# A nanobody against a rhodanese domain-containing protein

The surface covered by this nanobody was a patch of helices and loops on a rhodanese domain-containing protein from Bacillota. It joined a stretch near the start of the target chain to another near the end, and presented a mixture of aromatic, aliphatic and charged side chains. All structures and binding effects described here were predicted by computation, and none was measured.

Target sequence: MDKLAFLEMYLDLYRNHFTVLEAMKAENSDIVVLDIRNAPSQIKKEQIKGAKVMPAKDLANHLTELDKNKTYVVYDWNGGSVLGKHALFILLKAGFKAYELAGAFEGWKGMHLPTEKC

Starting nanobody sequence: QVQLVESGGGLVQAGGSLRLSCAASGRLSSVFIIAWFRRAPGKEREFVAAIELKSGRTYYTDSVKGRFTISRDHAKNTVSLQMNSLRPEDTAVYYCAAVSKDLSGNGTIISWGQGTRVTVSA

The predicted pose of the binder on its target:
Amino acid sequence: MDKLAFLEMYLDLYRNHFTVLEAMKAENSDIVVLDIRNAPSQIKKEQIKGAKVMPAKDLANHLTELDKNKTYVVYDWNGGSVLGKHALFILLKAGFKAYELAGAFEGWKGMHLPTEKC
Amino acid sequence: QVQLVESGGGLVQAGGSLRLSCAASGRLSSVFIIAWFRRAPGKEREFVAAIELKSGRTYYTDSVKGRFTISRDHAKNTVSLQMNSLRPEDTAVYYCAAVSKDLSGNGTIISWGQGTRVTVSA
Repeated sequence: MDKLAFLEMYLDLYRNHFTVLEAMKAENSDIVVLDIRNAPSQIKKEQIKGAKVMPAKDLANHLTELDKNKTYVVYDWNGGSVLGKHALFILLKAGFKAYELAGAFEGWKGMHLPTEKC
Repeated sequence: QVQLVESGGGLVQAGGSLRLSCAASGRLSSVFIIAWFRRAPGKEREFVAAIELKSGRTYYTDSVKGRFTISRDHAKNTVSLQMNSLRPEDTAVYYCAAVSKDLSGNGTIISWGQGTRVTVSA
């Protein structure tokens, strides 16, 4: 696989935060945002509004709770996270449709997009 | 390199309307979105509405959907926010922001206006 083909595939693993925001607001939304940060709630303090808490360390053990008809978007603290790639791998290997949130929590917060306390 | 000037703020009673304008100048070819944010006293700045300059696609926070309308006048490089059915909770300083698009399609704020004050009395 050449570098360009790899990078095209790699970039396609991401969804931008405007697309994700609009999909979450749809009346019969088929998207689920997963907060895969391993830190406890007192460290995280807030999450993307409407996100499901699913730490990456627990994800493989809770796959049966997830719906194959949904599309999953995972996020960690920042966009350089390897943990987000691990969560994505777990979901894809199990046959789920999944992506990583471009910019992660940091990018969402930096654009002042909706959050909630967790 | 991008300058933004807000206007149209003021005092209005609940149920009333205001129209805010954001005049944009400078190198506008780099701007993907013009967005409105607001900051209520003692609170953090929050997203209100945005418009993509090329496609005209619009975005709104839930609390203003159906009441606020963002629009663009291409000829004047102006983005307007029509605010109807105003509530005391809409009281804030309103800022427009210029947002560039990165390669992922995410936004990065590259310029802020100075803000315009909106007060909605009970």

Residues are numbered sequentially along each chain, without an antibody numbering scheme. Every mutation was made in the binder, and each variant was compared with the parent sequence, meaning the best design up to that point.

## CDR3 and CDR2 around target F18

G107->L was expected to strengthen the complex with the target. Glycine at this CDR3 position had offered a backbone hydrogen bond to target H17, whereas leucine lay against target H17, F18 and M111. Elsewhere, binder F47 and A50 gained contact with target F18, and binder D62 with target K25. Binder F32 lost target F18, binder N106 lost target N16, and the salt bridge from binder E44 to target K109 disappeared. Covering nonpolar surface plausibly outweighed these losses, and the mutation entered the parent sequence.

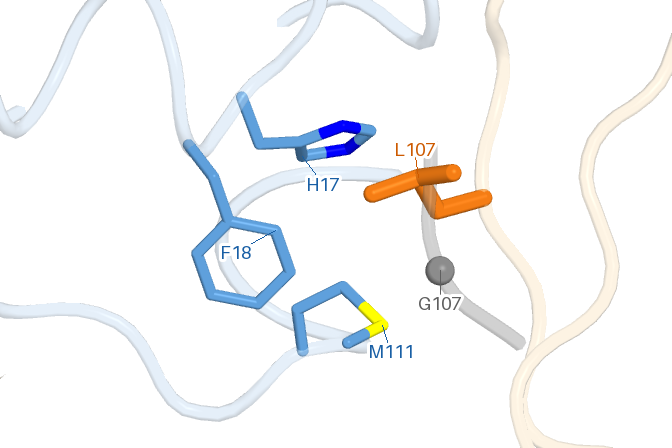
G107->L is shown with the old side chain in gray, the new one in orange, and target H17, F18 and M111 in blue. Only one of the repeated predictions is pictured each time, with dashes for its possible hydrogen bonds; some don't hold up in repeat predictions, and the text doesn't count them.

For the A50->M/R57->Q variant, predicted affinity fell sharply relative to the parent sequence. In CDR2, A50 had rested against target F18, while R57 had only grazed target T19. The variant could not be placed reliably on the target. Methionine may have been too large for the space beside the aromatic ring, but neither mutation was tested alone. Both were discarded.

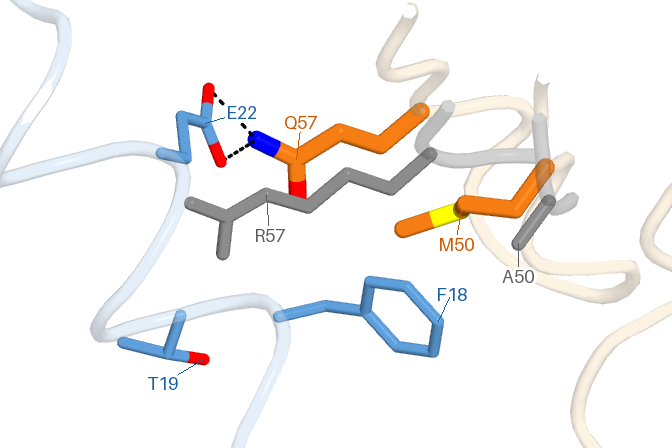
A50->M/R57->Q is shown with target F18, T19 and E22.

## CDR3 beside target L11

The modelled effect of L103->F on affinity was negligible. Phenylalanine met target L11 just as leucine had, suggesting that the larger ring found little extra surface to bury. The parent sequence kept its leucine.

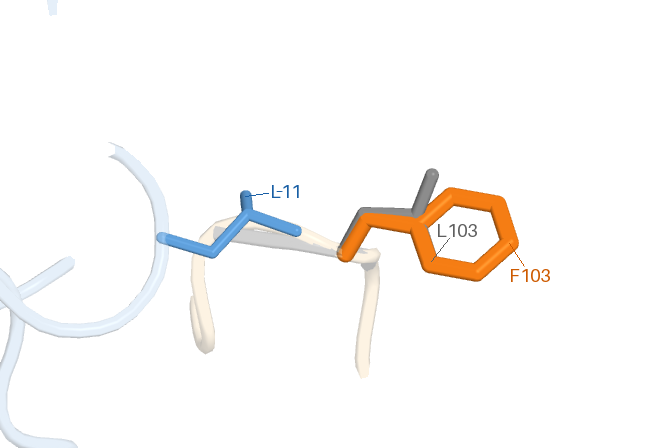
L103->F is shown beside target L11.

Against the target, the K101->Q/L103->R variant was predicted to perform worse than the parent sequence. Binder K101 had made no steady contact, and glutamine merely brushed target N16. Arginine at 103 retained only a trace of leucine's contact with target L11. A charged group is a poor partner for an aliphatic side chain, which could explain the decline, although this pair did not separate the two effects. It was not kept.

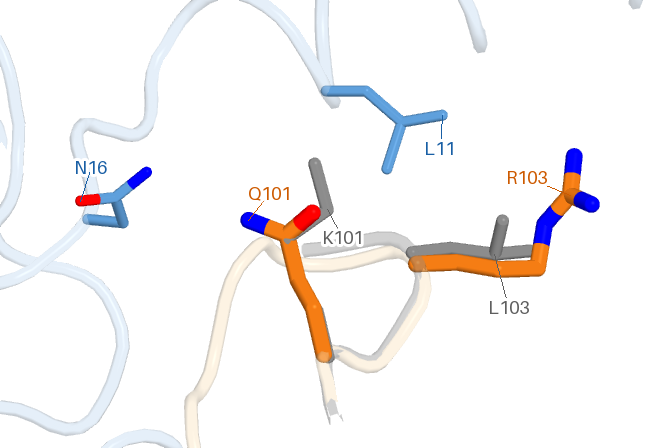
K101->Q/L103->R is shown with target L11 and N16.

## CDR3 along target M111 and L11

L107->Q made predicted binding far weaker. Leucine had covered target H17, F18 and M111, and with glutamine no dependable bound structure emerged. In this parent sequence, a polar amide apparently could not replace the hydrocarbon, so leucine stayed.

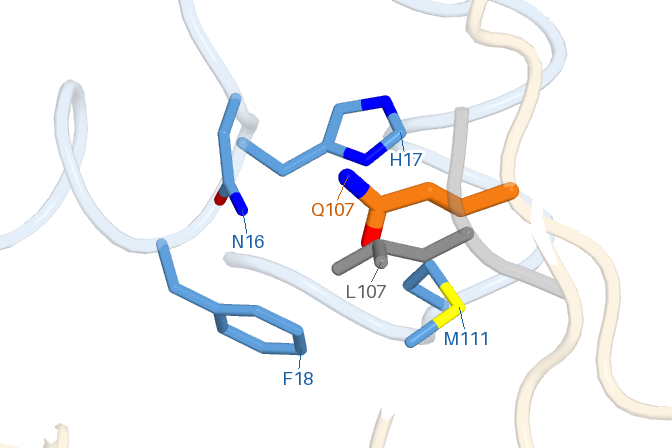
L107->Q is shown with target N16, H17, F18 and M111.

With V99->W included, the binder was expected to underperform the parent sequence by a wide margin. Valine, near the beginning of CDR3, had sat against target M111. The tryptophan variant had no trustworthy placement, perhaps because the bulky indole could not fit where valine had. It was rejected.

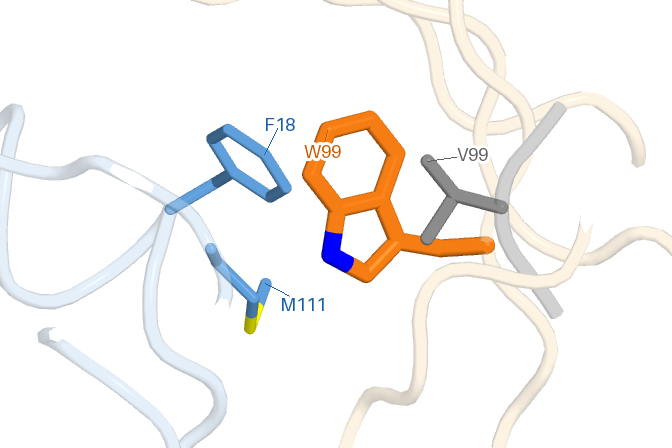
V99->W is shown with target F18 and M111.

L103->V was expected to leave the strength of the complex essentially unchanged. The shorter valine scarcely reached target L11, against which leucine had packed. Together with the phenylalanine result, this suggested that close packing here contributed little and that nonpolar side chains of several sizes would serve. Leucine remained.

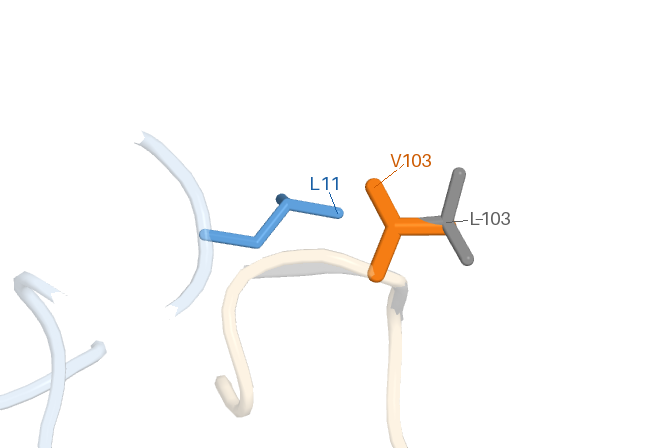
L103->V is shown beside target L11.

## CDR2 at target F18 and E22, with the middle of CDR3

For the Y59->R/L103->R variant, computed affinity dropped far below that of the parent sequence. Binder Y59, in CDR2, had lain across target F18 and E22, and binder L103 against target L11. No reliable complex was obtained, so there was no evidence that arginine at 59 could pair with the glutamate. Placing charges at two packing sites may have been too costly, and the pair was dropped.

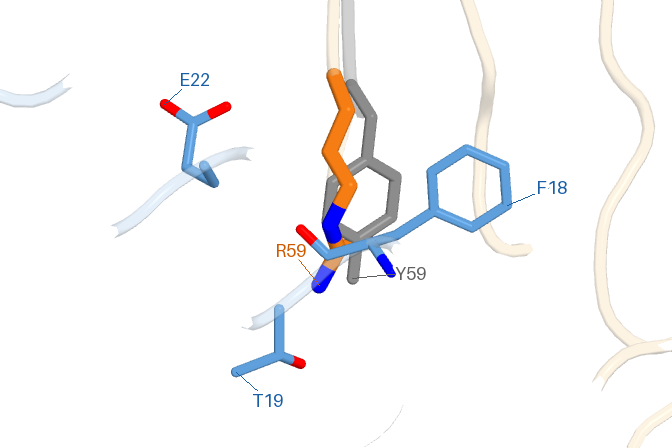
Y59->R is shown with target F18, T19 and E22.

The predicted effect of Y59->D/S104->L on affinity was severely detrimental. The variant replaced the tyrosine facing target F18 and E22 and the CDR3 serine touching target Y14, and its binding geometry remained uncertain. Aspartate would cover the phenyl ring poorly and might repel the glutamate, but a contribution from the new leucine could not be excluded. Neither mutation was retained.

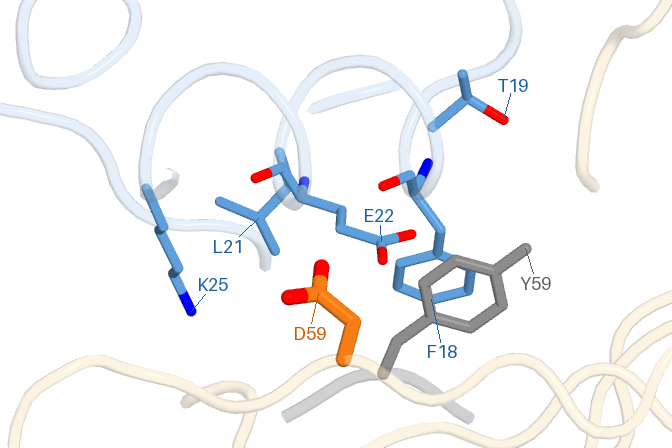
Y59->D is shown with target F18, T19, L21, E22 and K25.

## CDR3 between target Y14 and E106

Against the target, the S104->T/N106->R variant was predicted to perform better than the parent sequence. Threonine preserved serine's contact with target Y14 and, with an extra methyl group, also reached target L11. Arginine preserved asparagine's contact with target G103 and added a salt bridge to target E106. Either the added packing or the charge pairing could have produced the gain. Both mutations were carried forward.

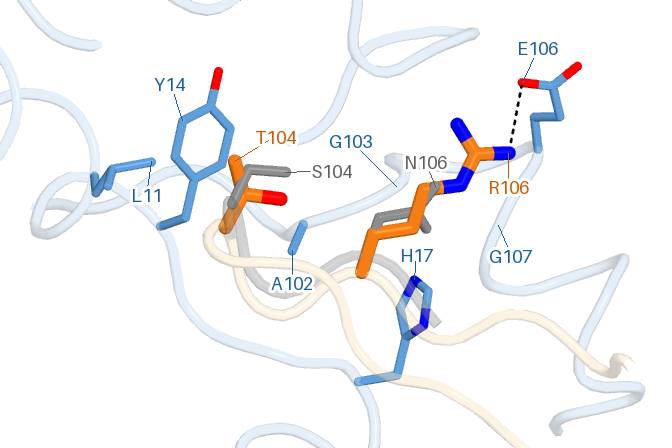
S104->T/N106->R is shown with target residues including L11, Y14, G103 and E106.

G105->N/I109->V made modelled binding weaker. Binder G105 had lightly touched target N16 and A102, while asparagine packed against target N16 and hydrogen-bonded to the backbone of target Y14. Valine at 109 still met target M111, as isoleucine had, but binder L107 lost that methionine and gained target N16. Thinner coverage of the methionine was a possible cause, though the contacts did not settle the matter. Despite its new hydrogen bond, the variant was set aside.

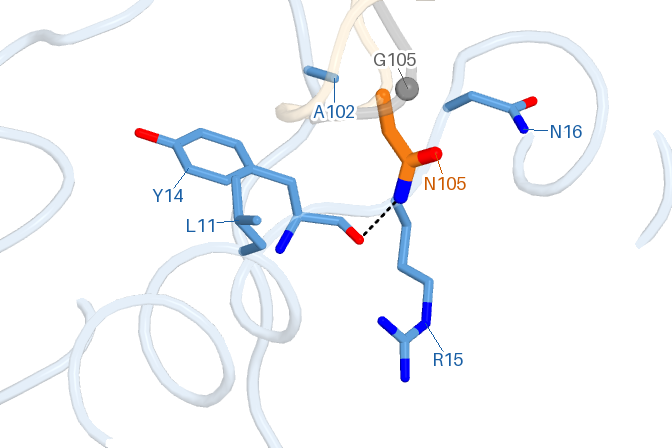
G105->N is shown with target L11, Y14, R15, N16 and A102.

With R106->Y included, the binder was expected to track the parent sequence closely. Tyrosine gave up the salt bridge to target E106, kept target G103, and spread onto the target's H17, A102 and G107. Broader packing may have compensated for the lost charge pair. Binder L107 again lost target M111, so that loss did not always bring a net penalty. Arginine was retained.

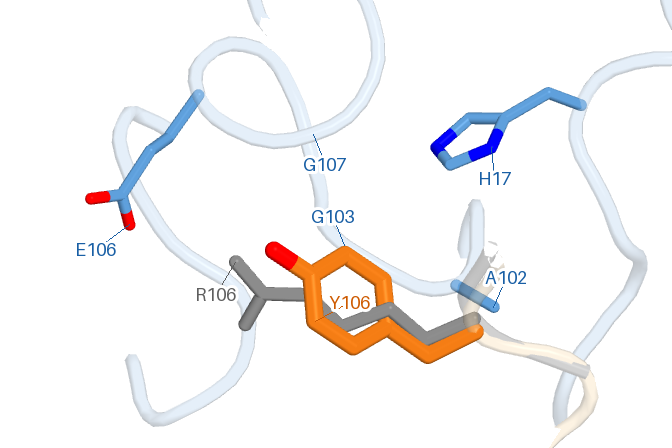
R106->Y is shown with the target's H17, A102, G103, E106 and G107.

## CDR1 beside target F18

I33->A was expected to strengthen the complex. Isoleucine in CDR1 had pressed against target F18, whereas alanine hardly touched it. Reduced contact did not by itself explain the improvement. One possibility was that the smaller side chain relieved crowding around a ring already surrounded by binder F47, A50, Y59 and L107. The mutation joined the parent sequence.

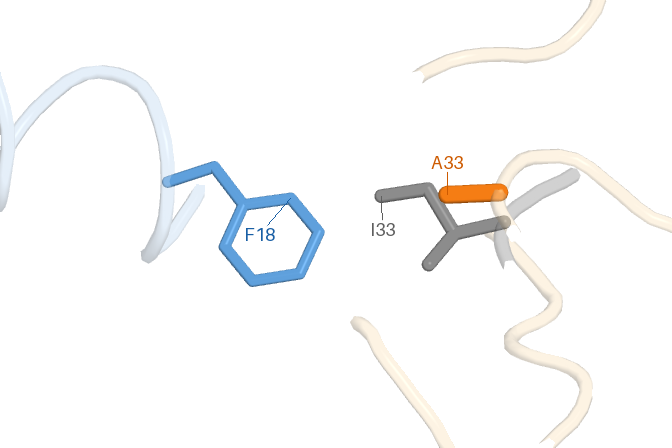
I33->A is shown beside target F18.

## CDR3 along target Y14 to F18

For the T104->K variant, predicted affinity stayed level with the parent sequence. In this background threonine contacted only target Y14, and lysine reached both Y14 and L11 of the target. Its methylene chain could presumably supply similar packing, but its charge found no partner. Threonine stayed.

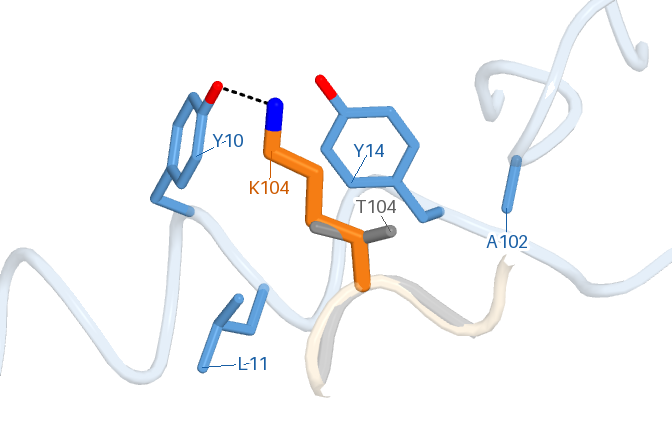
T104->K is shown with target Y10, L11, Y14 and A102.

The expected effect of L107->Q on affinity, in the current parent sequence, was negligible. Leucine had contacted target N16, F18 and M111. Glutamine lay against target H17, F18 and M111 and hydrogen-bonded to the backbone of the first two, while binder F32 regained target F18. Those bonds may have repaid the cost of burying an amide.

The same mutation had been strongly unfavorable before I33->A and S104->T/N106->R were present, so its predicted effect depended on the surrounding sequence. Which of those changes conferred the tolerance was unresolved. Leucine was kept.

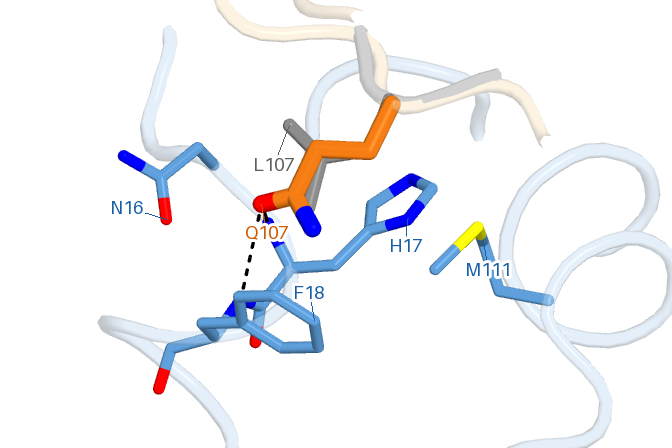
L107->Q is shown among target N16, H17, F18 and M111.

G105->Q made no appreciable difference to computed binding. Where glycine had skimmed target N16 and A102, glutamine lay along target Y14, R15 and N16 and hydrogen-bonded to the last. Immobilizing a flexible polar side chain and stripping away its water may have cancelled the benefit. The mutation was not adopted.

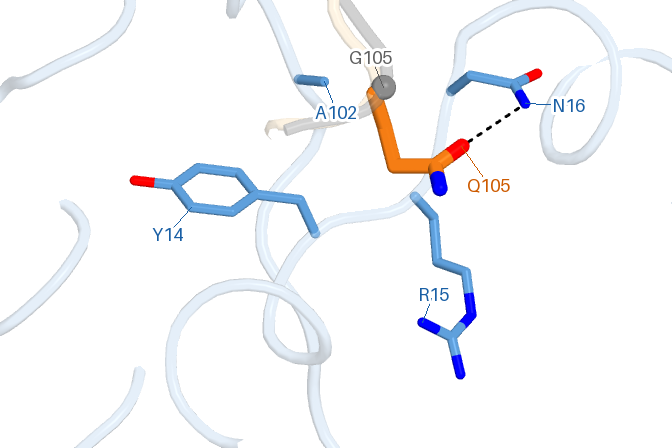
G105->Q is shown with target Y14, R15, N16 and A102.

## CDR2 and CDR3 at target E22 and N16

With Y59->L in place, the binder was predicted to stay close to the parent sequence in affinity. Leucine kept tyrosine's contact with target F18 but lost target E22, which binder R57 now met. Set beside the earlier arginine and aspartate variants, this suggested that nonpolar character mattered more here than an aromatic ring, although each of those had carried a second mutation. Tyrosine remained.

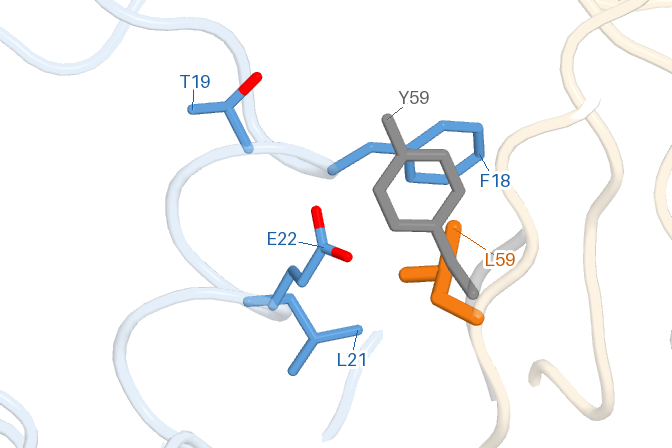
Y59->L is shown with target F18, T19, L21 and E22.

Against the target, the K101->Q variant was predicted to perform on par with the parent sequence. Both side chains made only glancing contact with target N16, and a new backbone hydrogen bond from binder Y60 to target E22 brought no evident gain. This pointed toward L103->R as the liability in K101->Q/L103->R, with the caution that the background had since changed. Lysine was kept.

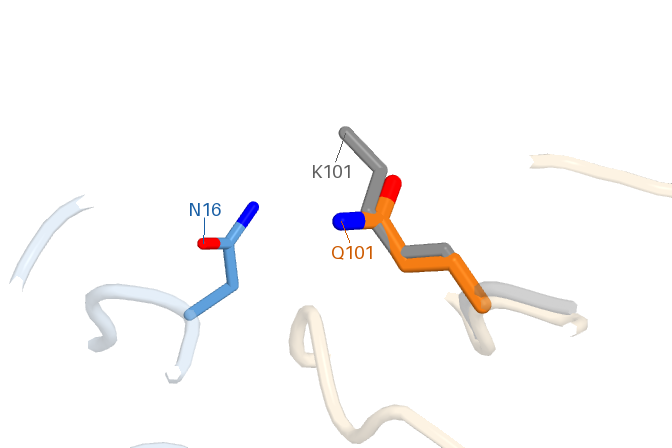
K101->Q is shown beside target N16.

## The interface as a whole

The best design carried I33->A/S104->T/N106->R/G107->L. Its predicted binding was far better than that of the starting nanobody, and its interface was modelled with confidence.

Final sequence: QVQLVESGGGLVQAGGSLRLSCAASGRLSSVFAIAWFRRAPGKEREFVAAIELKSGRTYYTDSVKGRFTISRDHAKNTVSLQMNSLRPEDTAVYYCAAVSKDLTGRLTIISWGQGTRVTVSA

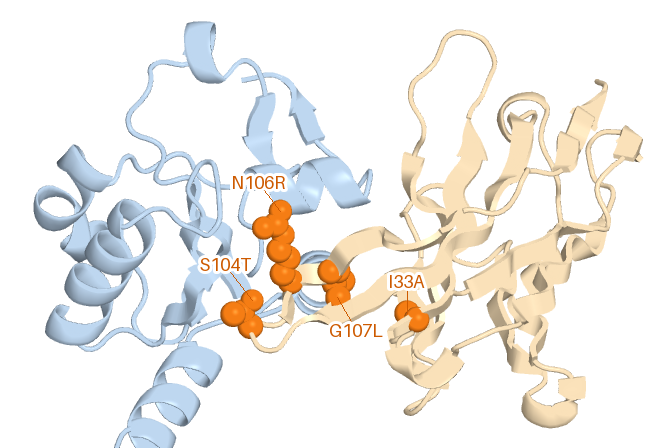
The final complex is shown with the target in pale blue, the binder in pale orange, and the side chains that differ from the start as orange spheres.

The predictions favored closely fitted nonpolar coverage of target F18 and M111. Binder F47, A50 and Y59 surrounded the phenylalanine, binder F37, V99 and I109 covered the methionine, and binder L107 bridged the two. Leucine was the dependable choice at 107, since glutamine matched it in only one background. Alanine was preferred to isoleucine at 33, and either tyrosine or leucine served at 59. The framework, which was never varied, also held target H112 through binder F37, R45, F47 and W112, and target K25 through binder Y60 and D62.

Around this center, the predictions favored binder T104 and R106 together, the first against target Y14 and the second paired with target E106. Lysine at 104 or tyrosine at 106 did about as well. Binder position 103 accepted leucine, valine or phenylalanine, and positions 101 and 105 tolerated glutamine.

The clearest substitution to avoid was tryptophan at binder position 99. Evidence from paired mutations also argued, less firmly, against a large residue at 50, a charge at 59, arginine at 103, and G105->N/I109->V. Extra bulk or hydrogen bonds did not reliably improve predicted binding, which appeared to depend more on how well each side chain fitted among its neighbors.